# A nanobody against a bacterial thioesterase domain

The target is a bacterial thioesterase domain-containing protein. Its site consists mainly of strands and adjoining loops, with hydrophobic side chains lying among charged ones.

Target sequence: MWETRIYYGDTDAGGVIYYANYLRYFEKSWFEYLAARGLSLVDWEKQGIYFIIKRVEVDYISPARYGEIIQVQTDVAQVTRASFTFHHRVILKDSGRLIAEGKNQMVCITVEGKLRRFPPEFLGRLQERGE

Starting nanobody: QVQLVESGGGSVQAGGSLRLSCAASGVISYISQMGWFRQAPGKQREFVAAITIKFGSAYYADSVKGRFTITRDNAKNTMYLQMDSLKPEDTAVYYCNAGYSKNYRDPKDYWGQGTQVTVSS

Co-folded model of the target and the binder:
Amino acid sequence: MWETRIYYGDTDAGGVIYYANYLRYFEKSWFEYLAARGLSLVDWEKQGIYFIIKRVEVDYISPARYGEIIQVQTDVAQVTRASFTFHHRVILKDSGRLIAEGKNQMVCITVEGKLRRFPPEFLGRLQERGE
Amino acid sequence: QVQLVESGGGSVQAGGSLRLSCAASGVISYISQMGWFRQAPGKQREFVAAITIKFGSAYYADSVKGRFTITRDNAKNTMYLQMDSLKPEDTAVYYCNAGYSKNYRDPKDYWGQGTQVTVSS
Repeated sequence: MWETRIYYGDTDAGGVIYYANYLRYFEKSWFEYLAARGLSLVDWEKQGIYFIIKRVEVDYISPARYGEIIQVQTDVAQVTRASFTFHHRVILKDSGRLIAEGKNQMVCITVEGKLRRFPPEFLGRLQERGE
Repeated sequence: QVQLVESGGGSVQAGGSLRLSCAASGVISYISQMGWFRQAPGKQREFVAAITIKFGSAYYADSVKGRFTITRDNAKNTMYLQMDSLKPEDTAVYYCNAGYSKNYRDPKDYWGQGTQVTVSS
């Protein structure tokens, strides 16, 4: 789980989180998900194994404003050798109000950009309980 | 514009089970999340569990993880909370909640009347 206070620079002219910033919050959350399981994308890339987000879905439910604290909760689903999906839920810390939901579909590619299967050891650690 | 009707509360011995239900009616197409909160005497209302409508993701407070299960019957617009391995500390009034987002900048919450759950030692 990842949380942050919302600062002025996170907001649009209307004083709510600028819609595109949710994608950055999702990235920070799934980065921490992987880190908790000992997975470093930089280390895998040194072996010529690259990870990309192929598809993003976001549902914007209600606003969050300057000074509020959000929590991003992330888990994985639909895990295969070819892809898996991060699921994200963004809530207000104080009330539990749902702010947004997101999905990031991750796939694995070669240095030439061709789709490949995830290494079995990556998928094994991906599905462990985090620390 | 949304009505929530709770049922299933009652008294049970420690280690027992109860199943709460919450039926939603009215203008339900803008409900984004349904969930349960509880309030024990002298304490603040606390989050118990929630399920999101579009993605169907379930979330739990740490104190109930592994013991409580939230589900939703889409056809009946009814949410359930299965409460197993109940402890005296679970004694509270349980409130059904629906997050409602017809107007993005004016989100609303709807609440049920509450149902008493009592767990005896």

Every structure here is predicted, and every verdict on binding is computed from those models, not measured. Numbering runs sequentially along each chain, without an antibody scheme. Mutated residues belong to the binder and their contact partners to the target. Each trial is compared with the incumbent, the best design so far.

## The CDR contacts along the strands

Trial 1 changes Gln33 to Val and Phe55 to Asn. Gln33 hydrogen-bonds to target Arg89 and touches Leu98, while Phe55 lies across Glu101, Gly102 and Lys103. The pair is predicted to be strongly deleterious, leaving no reliable pose. Losing the hydrogen bond, the ring or both could explain it.

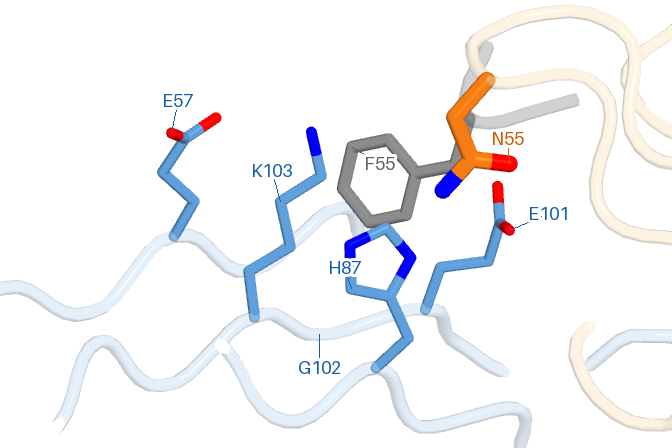
Phe55 to Asn, overlaid on the earlier pose, with the old side chain gray, the new one orange and target residues, including Glu101 and Lys103, blue. Each close-up shows one of several predicted models, with close polar atoms joined by dashes; some don't hold up in repeat predictions, and the text doesn't count them.

Trial 2 takes Tyr59, which rests against target Gln73 and Arg89, to Trp, and Ser101, hydrogen-bonded to the Ile61 backbone, to Leu. The modelled interaction gets weaker, and the placement becomes uncertain. Leucine cannot reproduce serine's hydrogen bond, though added bulk at either position may also matter.

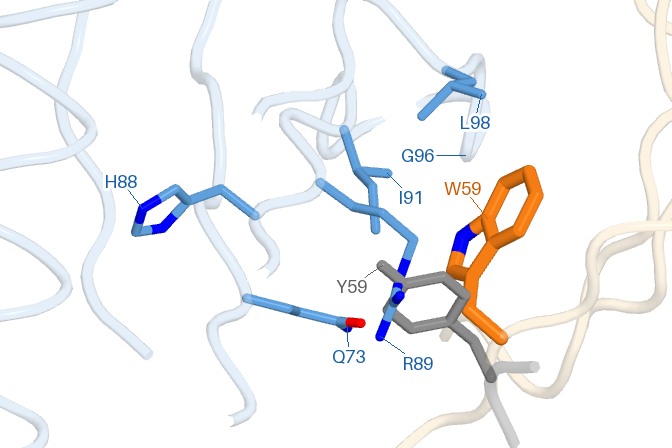
Tyr59 to Trp beside target Gln73, Arg89 and Ile91.

Trial 3 pairs Tyr59 to Gln, at the same Gln73 and Arg89 contact, with Arg105 to Lys, near the like-charged target Arg65. Predicted binding falls sharply, with no dependable pose. Lysine keeps the positive charge, so the binder may surrender a ring without relieving any repulsion.

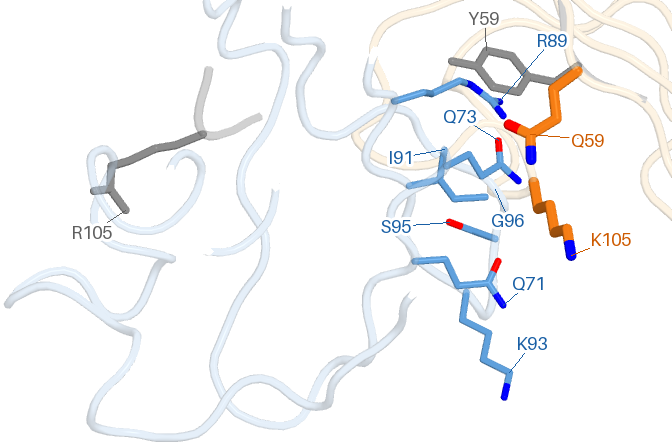
Tyr59 to Gln and Arg105 to Lys, overlaid on the earlier pose, with target Gln73 and Arg89.

Trial 4 changes Phe55 to Tyr, over target Glu101 to Lys103, and Gly99, which has no stable contact, to Met. This is predicted to be beneficial, and both mutations carry forward. Tyr55 keeps the ring's contacts, while Met99 reaches Arg97 and Leu98, plausibly filling empty space. Binder Phe47 now meets target Ser95 and Gly96, and binder Ser57 meets Arg89, although Tyr59 leaves Gln73 and Pro107 leaves Arg97.

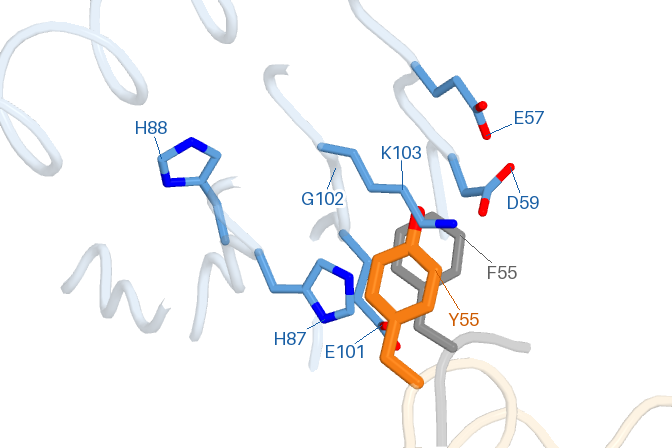
Phe55 to Tyr against target Glu101, Gly102 and Lys103.

## The surface around target Gly102

In trial 5, Tyr55 to Leu replaces the ring on this surface, and Ser101 to Tyr replaces a residue now just grazing target Ile61. The modelled interaction gets much weaker, and no convincing pose emerges. Leucine may cover the strand poorly, or tyrosine may crowd Ile61.

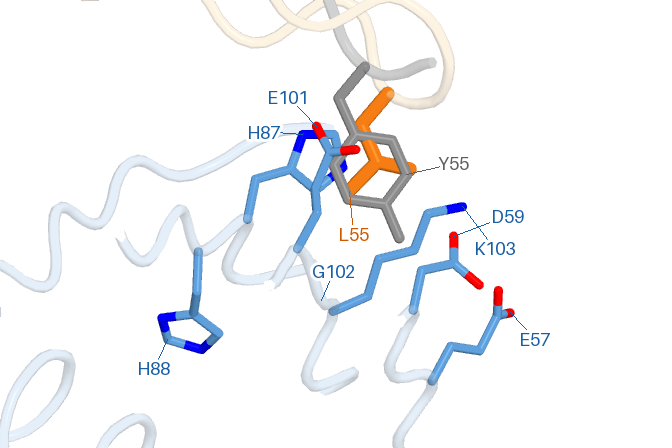
Tyr55 to Leu near target Glu101, Gly102 and Lys103.

Trial 6 combines Tyr55 to Arg, again over Gly102, with Tyr104 to Phe, where the tyrosine lies along target Tyr60 to Pro63. The prediction is strongly deleterious. Without a trustworthy pose, the lost ring and the lost hydroxyl both remain suspects.

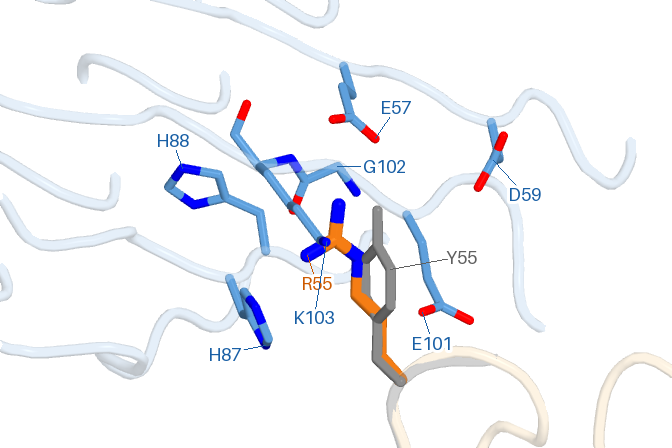
Tyr55 to Arg, overlaid on the earlier pose, near target Glu57, Asp59 and Lys103.

Trial 7 changes the same Tyr55 to Glu, and Ser57, which hydrogen-bonds to target Arg89, to Asn. Expected binding drops steeply, and the binder cannot be placed reliably. A carboxylate probably sits badly near target Asp59 and Glu101, though Asn57 may contribute.

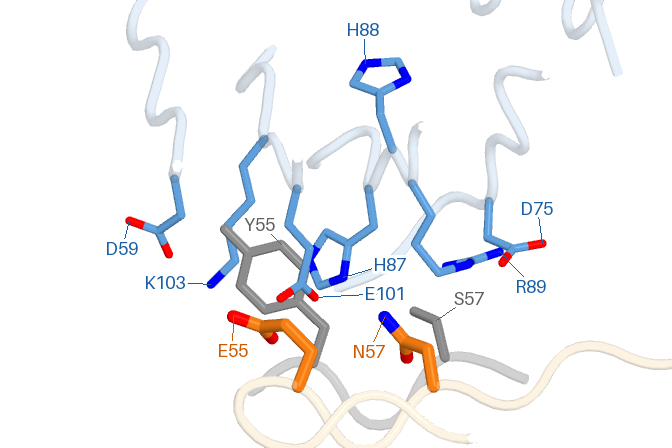
Tyr55 to Glu and Ser57 to Asn with target Asp59, Arg89 and Glu101.

Trial 8 makes Thr52 to Val and Tyr55 to Phe. Beside the ring's patch, Thr52 touches target Leu98 and hydrogen-bonds to Glu101. The modelled interaction becomes far weaker, with no settled pose. Since the starting design accommodates Phe55, suspicion falls on valine, which has threonine's shape but lacks its hydroxyl.

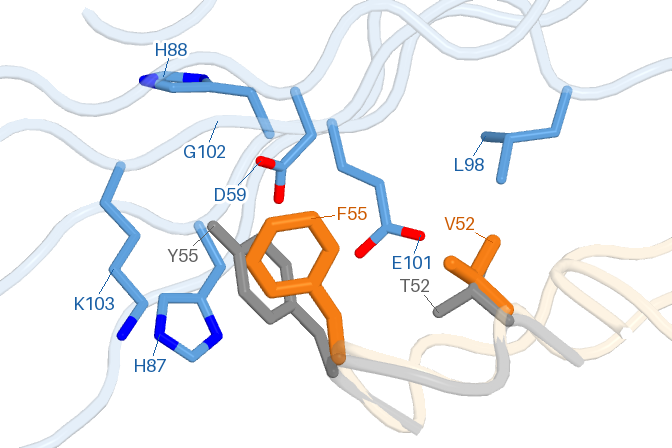
Thr52 to Val and Tyr55 to Phe, overlaid on the earlier pose, with target Leu98 and Glu101.

## Target Arg89 and the surrounding charges

Trial 9 changes Ser57 to Gly and Asp109 to Asn. The serine hydrogen-bonds to target Arg89, and the aspartate forms a salt bridge with Arg97. Together they are predicted to be beneficial, and the variant becomes the incumbent. Gly57 only brushes Arg89 and Asn109 has no lasting partner, so the contacts do not explain the gain.

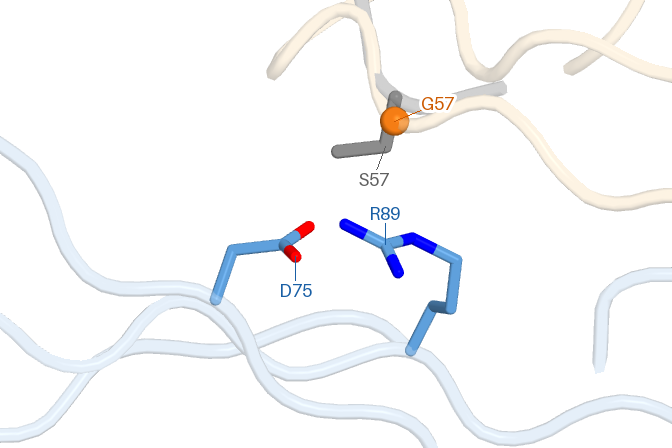
Ser57 to Gly near target Asp75 and Arg89.

Trial 10 takes Lys54, salt-bridged to target Asp59, to Arg, and Tyr55, on Glu101 to Lys103, to Trp. The predicted effect is about neutral, so the incumbent stays. Arg54 preserves the bridge, Trp55 additionally reaches Glu57 and His87, and binder Thr52 and Ala58 pick up Arg89. Conserving charge and aromaticity seems sufficient, and the extra contacts bring no evident benefit.

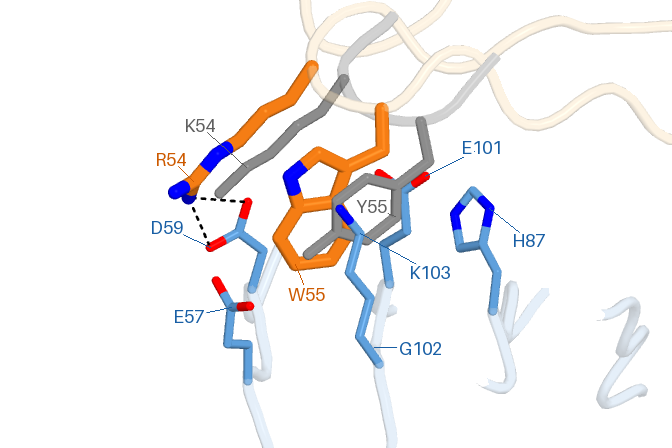
Lys54 to Arg and Tyr55 to Trp with target Glu57, Asp59 and His87.

Trial 11 joins Tyr55 to Arg, over Gly102, with Tyr59 to Trp. Tyr59 now touches target Arg89, Ile91 and Gly96, hydrogen-bonding to the Gly96 backbone. The modelled interaction weakens. Trp59 keeps those contacts and adds Leu98, which binder Gln33 stops packing against, and binder Arg105 gains a hydrogen bond to target Gly14. Arg55 bridges to Glu57 and Asp59 but leaves Gly102 and sits near positive Lys103, which may outweigh the new bridges.

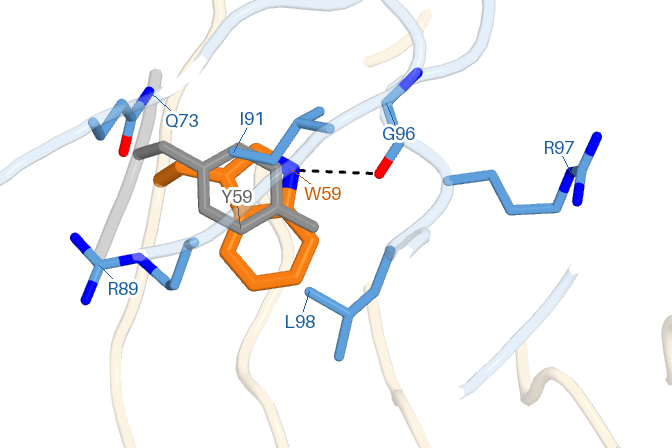
Tyr59 to Trp among target Arg89, Ile91, Gly96 and Leu98.

Trial 12 changes Gly57, scarcely touching target Arg89, to Phe, and Tyr59, spanning Arg89, Ile91 and Gly96, to Gln. The combination is predicted to be highly deleterious. Phe57 meets His87, His88 and Arg89, Gln59 keeps only Arg89, with a hydrogen bond, and binder Tyr55 loses Gly102. Both trials containing Gln59 fare very poorly, suggesting that tyrosine's ring matters.

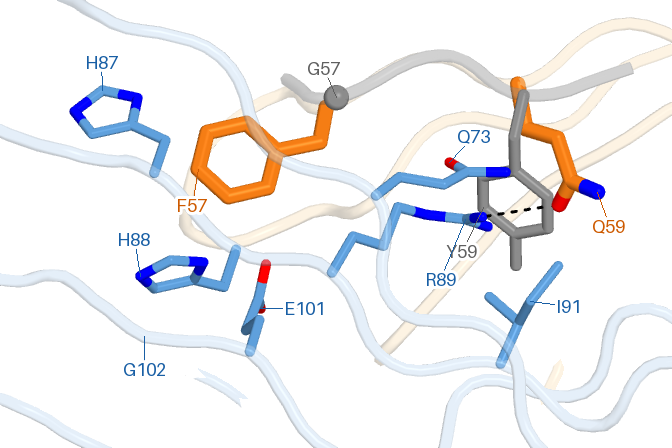
Gly57 to Phe and Tyr59 to Gln with target His87, Arg89 and Ile91.

## The loop at target Arg97 and Leu98

Trial 13 returns Tyr55 to Phe, over Gly102, and Met99, lying against this loop, to Gly. Modelled binding gets weaker. Phe55 retains the ring's contacts, but Gly99 loses the loop, and binder Gln33 loses hydrogen bonds to the Gly96 and Leu98 backbone. That points to position 99, without isolating it.

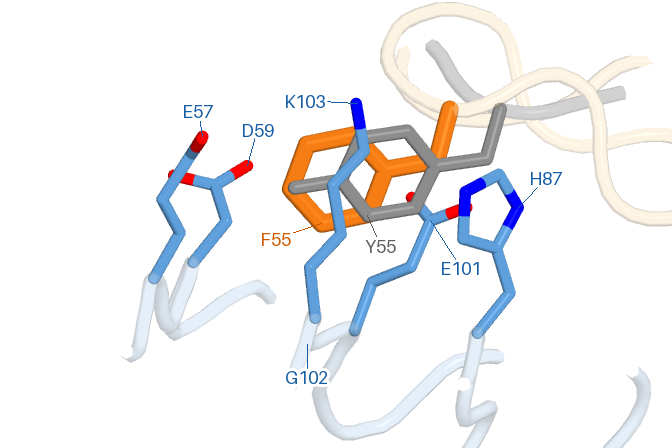
Tyr55 to Phe over target Glu101, Gly102 and Lys103.

Trial 14 changes Gly57, at the edge of target Arg89, to Ser, and Met99, on Arg97 and Leu98, to Leu. The modelled interaction gets stronger, and both mutations are kept. Ser57 recovers its hydrogen bond to Arg89, Leu99 holds the loop, and binder Ser101 and Pro107 gain packing against Ile61 and Pro63, respectively. The less flexible leucine may seat CDR3 better; serine's share is unclear, since trial 9 improves while removing it.

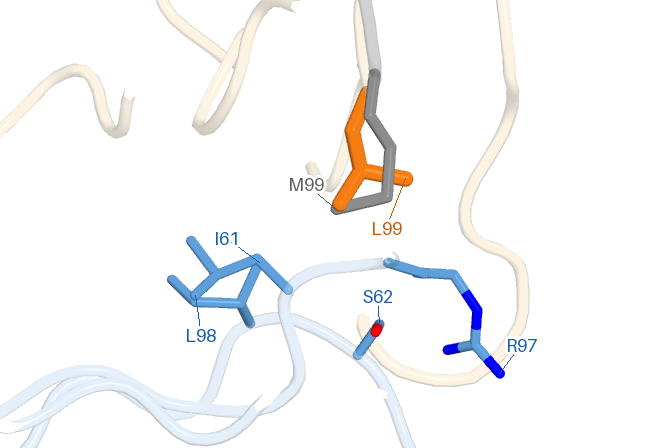
Met99 to Leu beside target Ile61, Arg97 and Leu98.

Trial 15 takes Thr52, which touches target Leu98 and hydrogen-bonds to Glu101, to Gln, and Leu99, on Arg97 and Leu98, to Tyr. The result is predicted to be severely deleterious, with no credible pose. Larger side chains may overcrowd the space around Leu98.

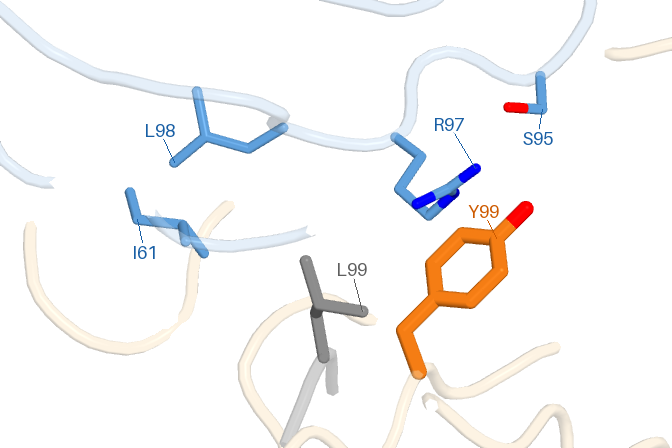
Leu99 to Tyr near target Arg97 and Leu98.

## The whole interface

The best design comes from trial 14 and carries Phe55 to Tyr, Gly99 to Leu and Asp109 to Asn. Its interface is confidently modelled, and its predicted binding is far better than the starting nanobody's.

Final nanobody: QVQLVESGGGSVQAGGSLRLSCAASGVISYISQMGWFRQAPGKQREFVAAITIKYGSAYYADSVKGRFTITRDNAKNTMYLQMDSLKPEDTAVYYCNALYSKNYRDPKNYWGQGTQVTVSS

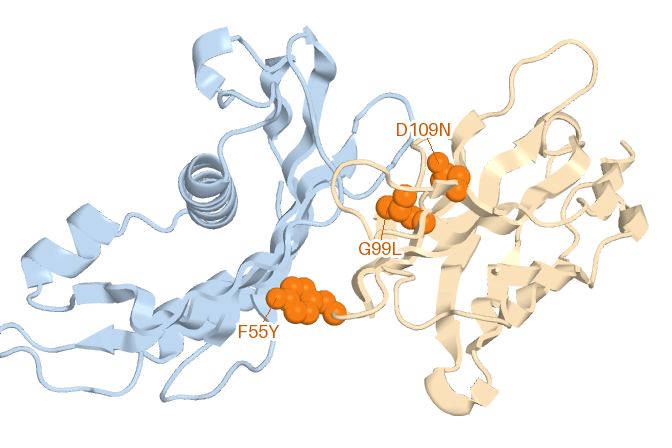
The final complex, with the target pale blue, the binder pale orange and side chains that differ from the start as orange spheres.

The predictions favor a binder with an aromatic ring at 55 over target Glu101 to Lys103, tyrosine at 59 against Arg89, Ile91 and Gly96, and an aliphatic side chain at 99 on Arg97 and Leu98. They also favor keeping the binder's Thr52 for Glu101, a positive charge at 54 for Asp59, Gln33 for the loop backbone, and small Ser101 beside Tyr104 at Ile61. Position 57 accepts serine or glycine, and the salt bridge from 109 appears dispensable.

Because the mutations come in pairs, these preferences are inferences. With that caution, the models disfavor non-aromatic residues at 55, even ones that add salt bridges, as well as replacing Thr52 or Tyr59 and adding bulk at 57 or 101.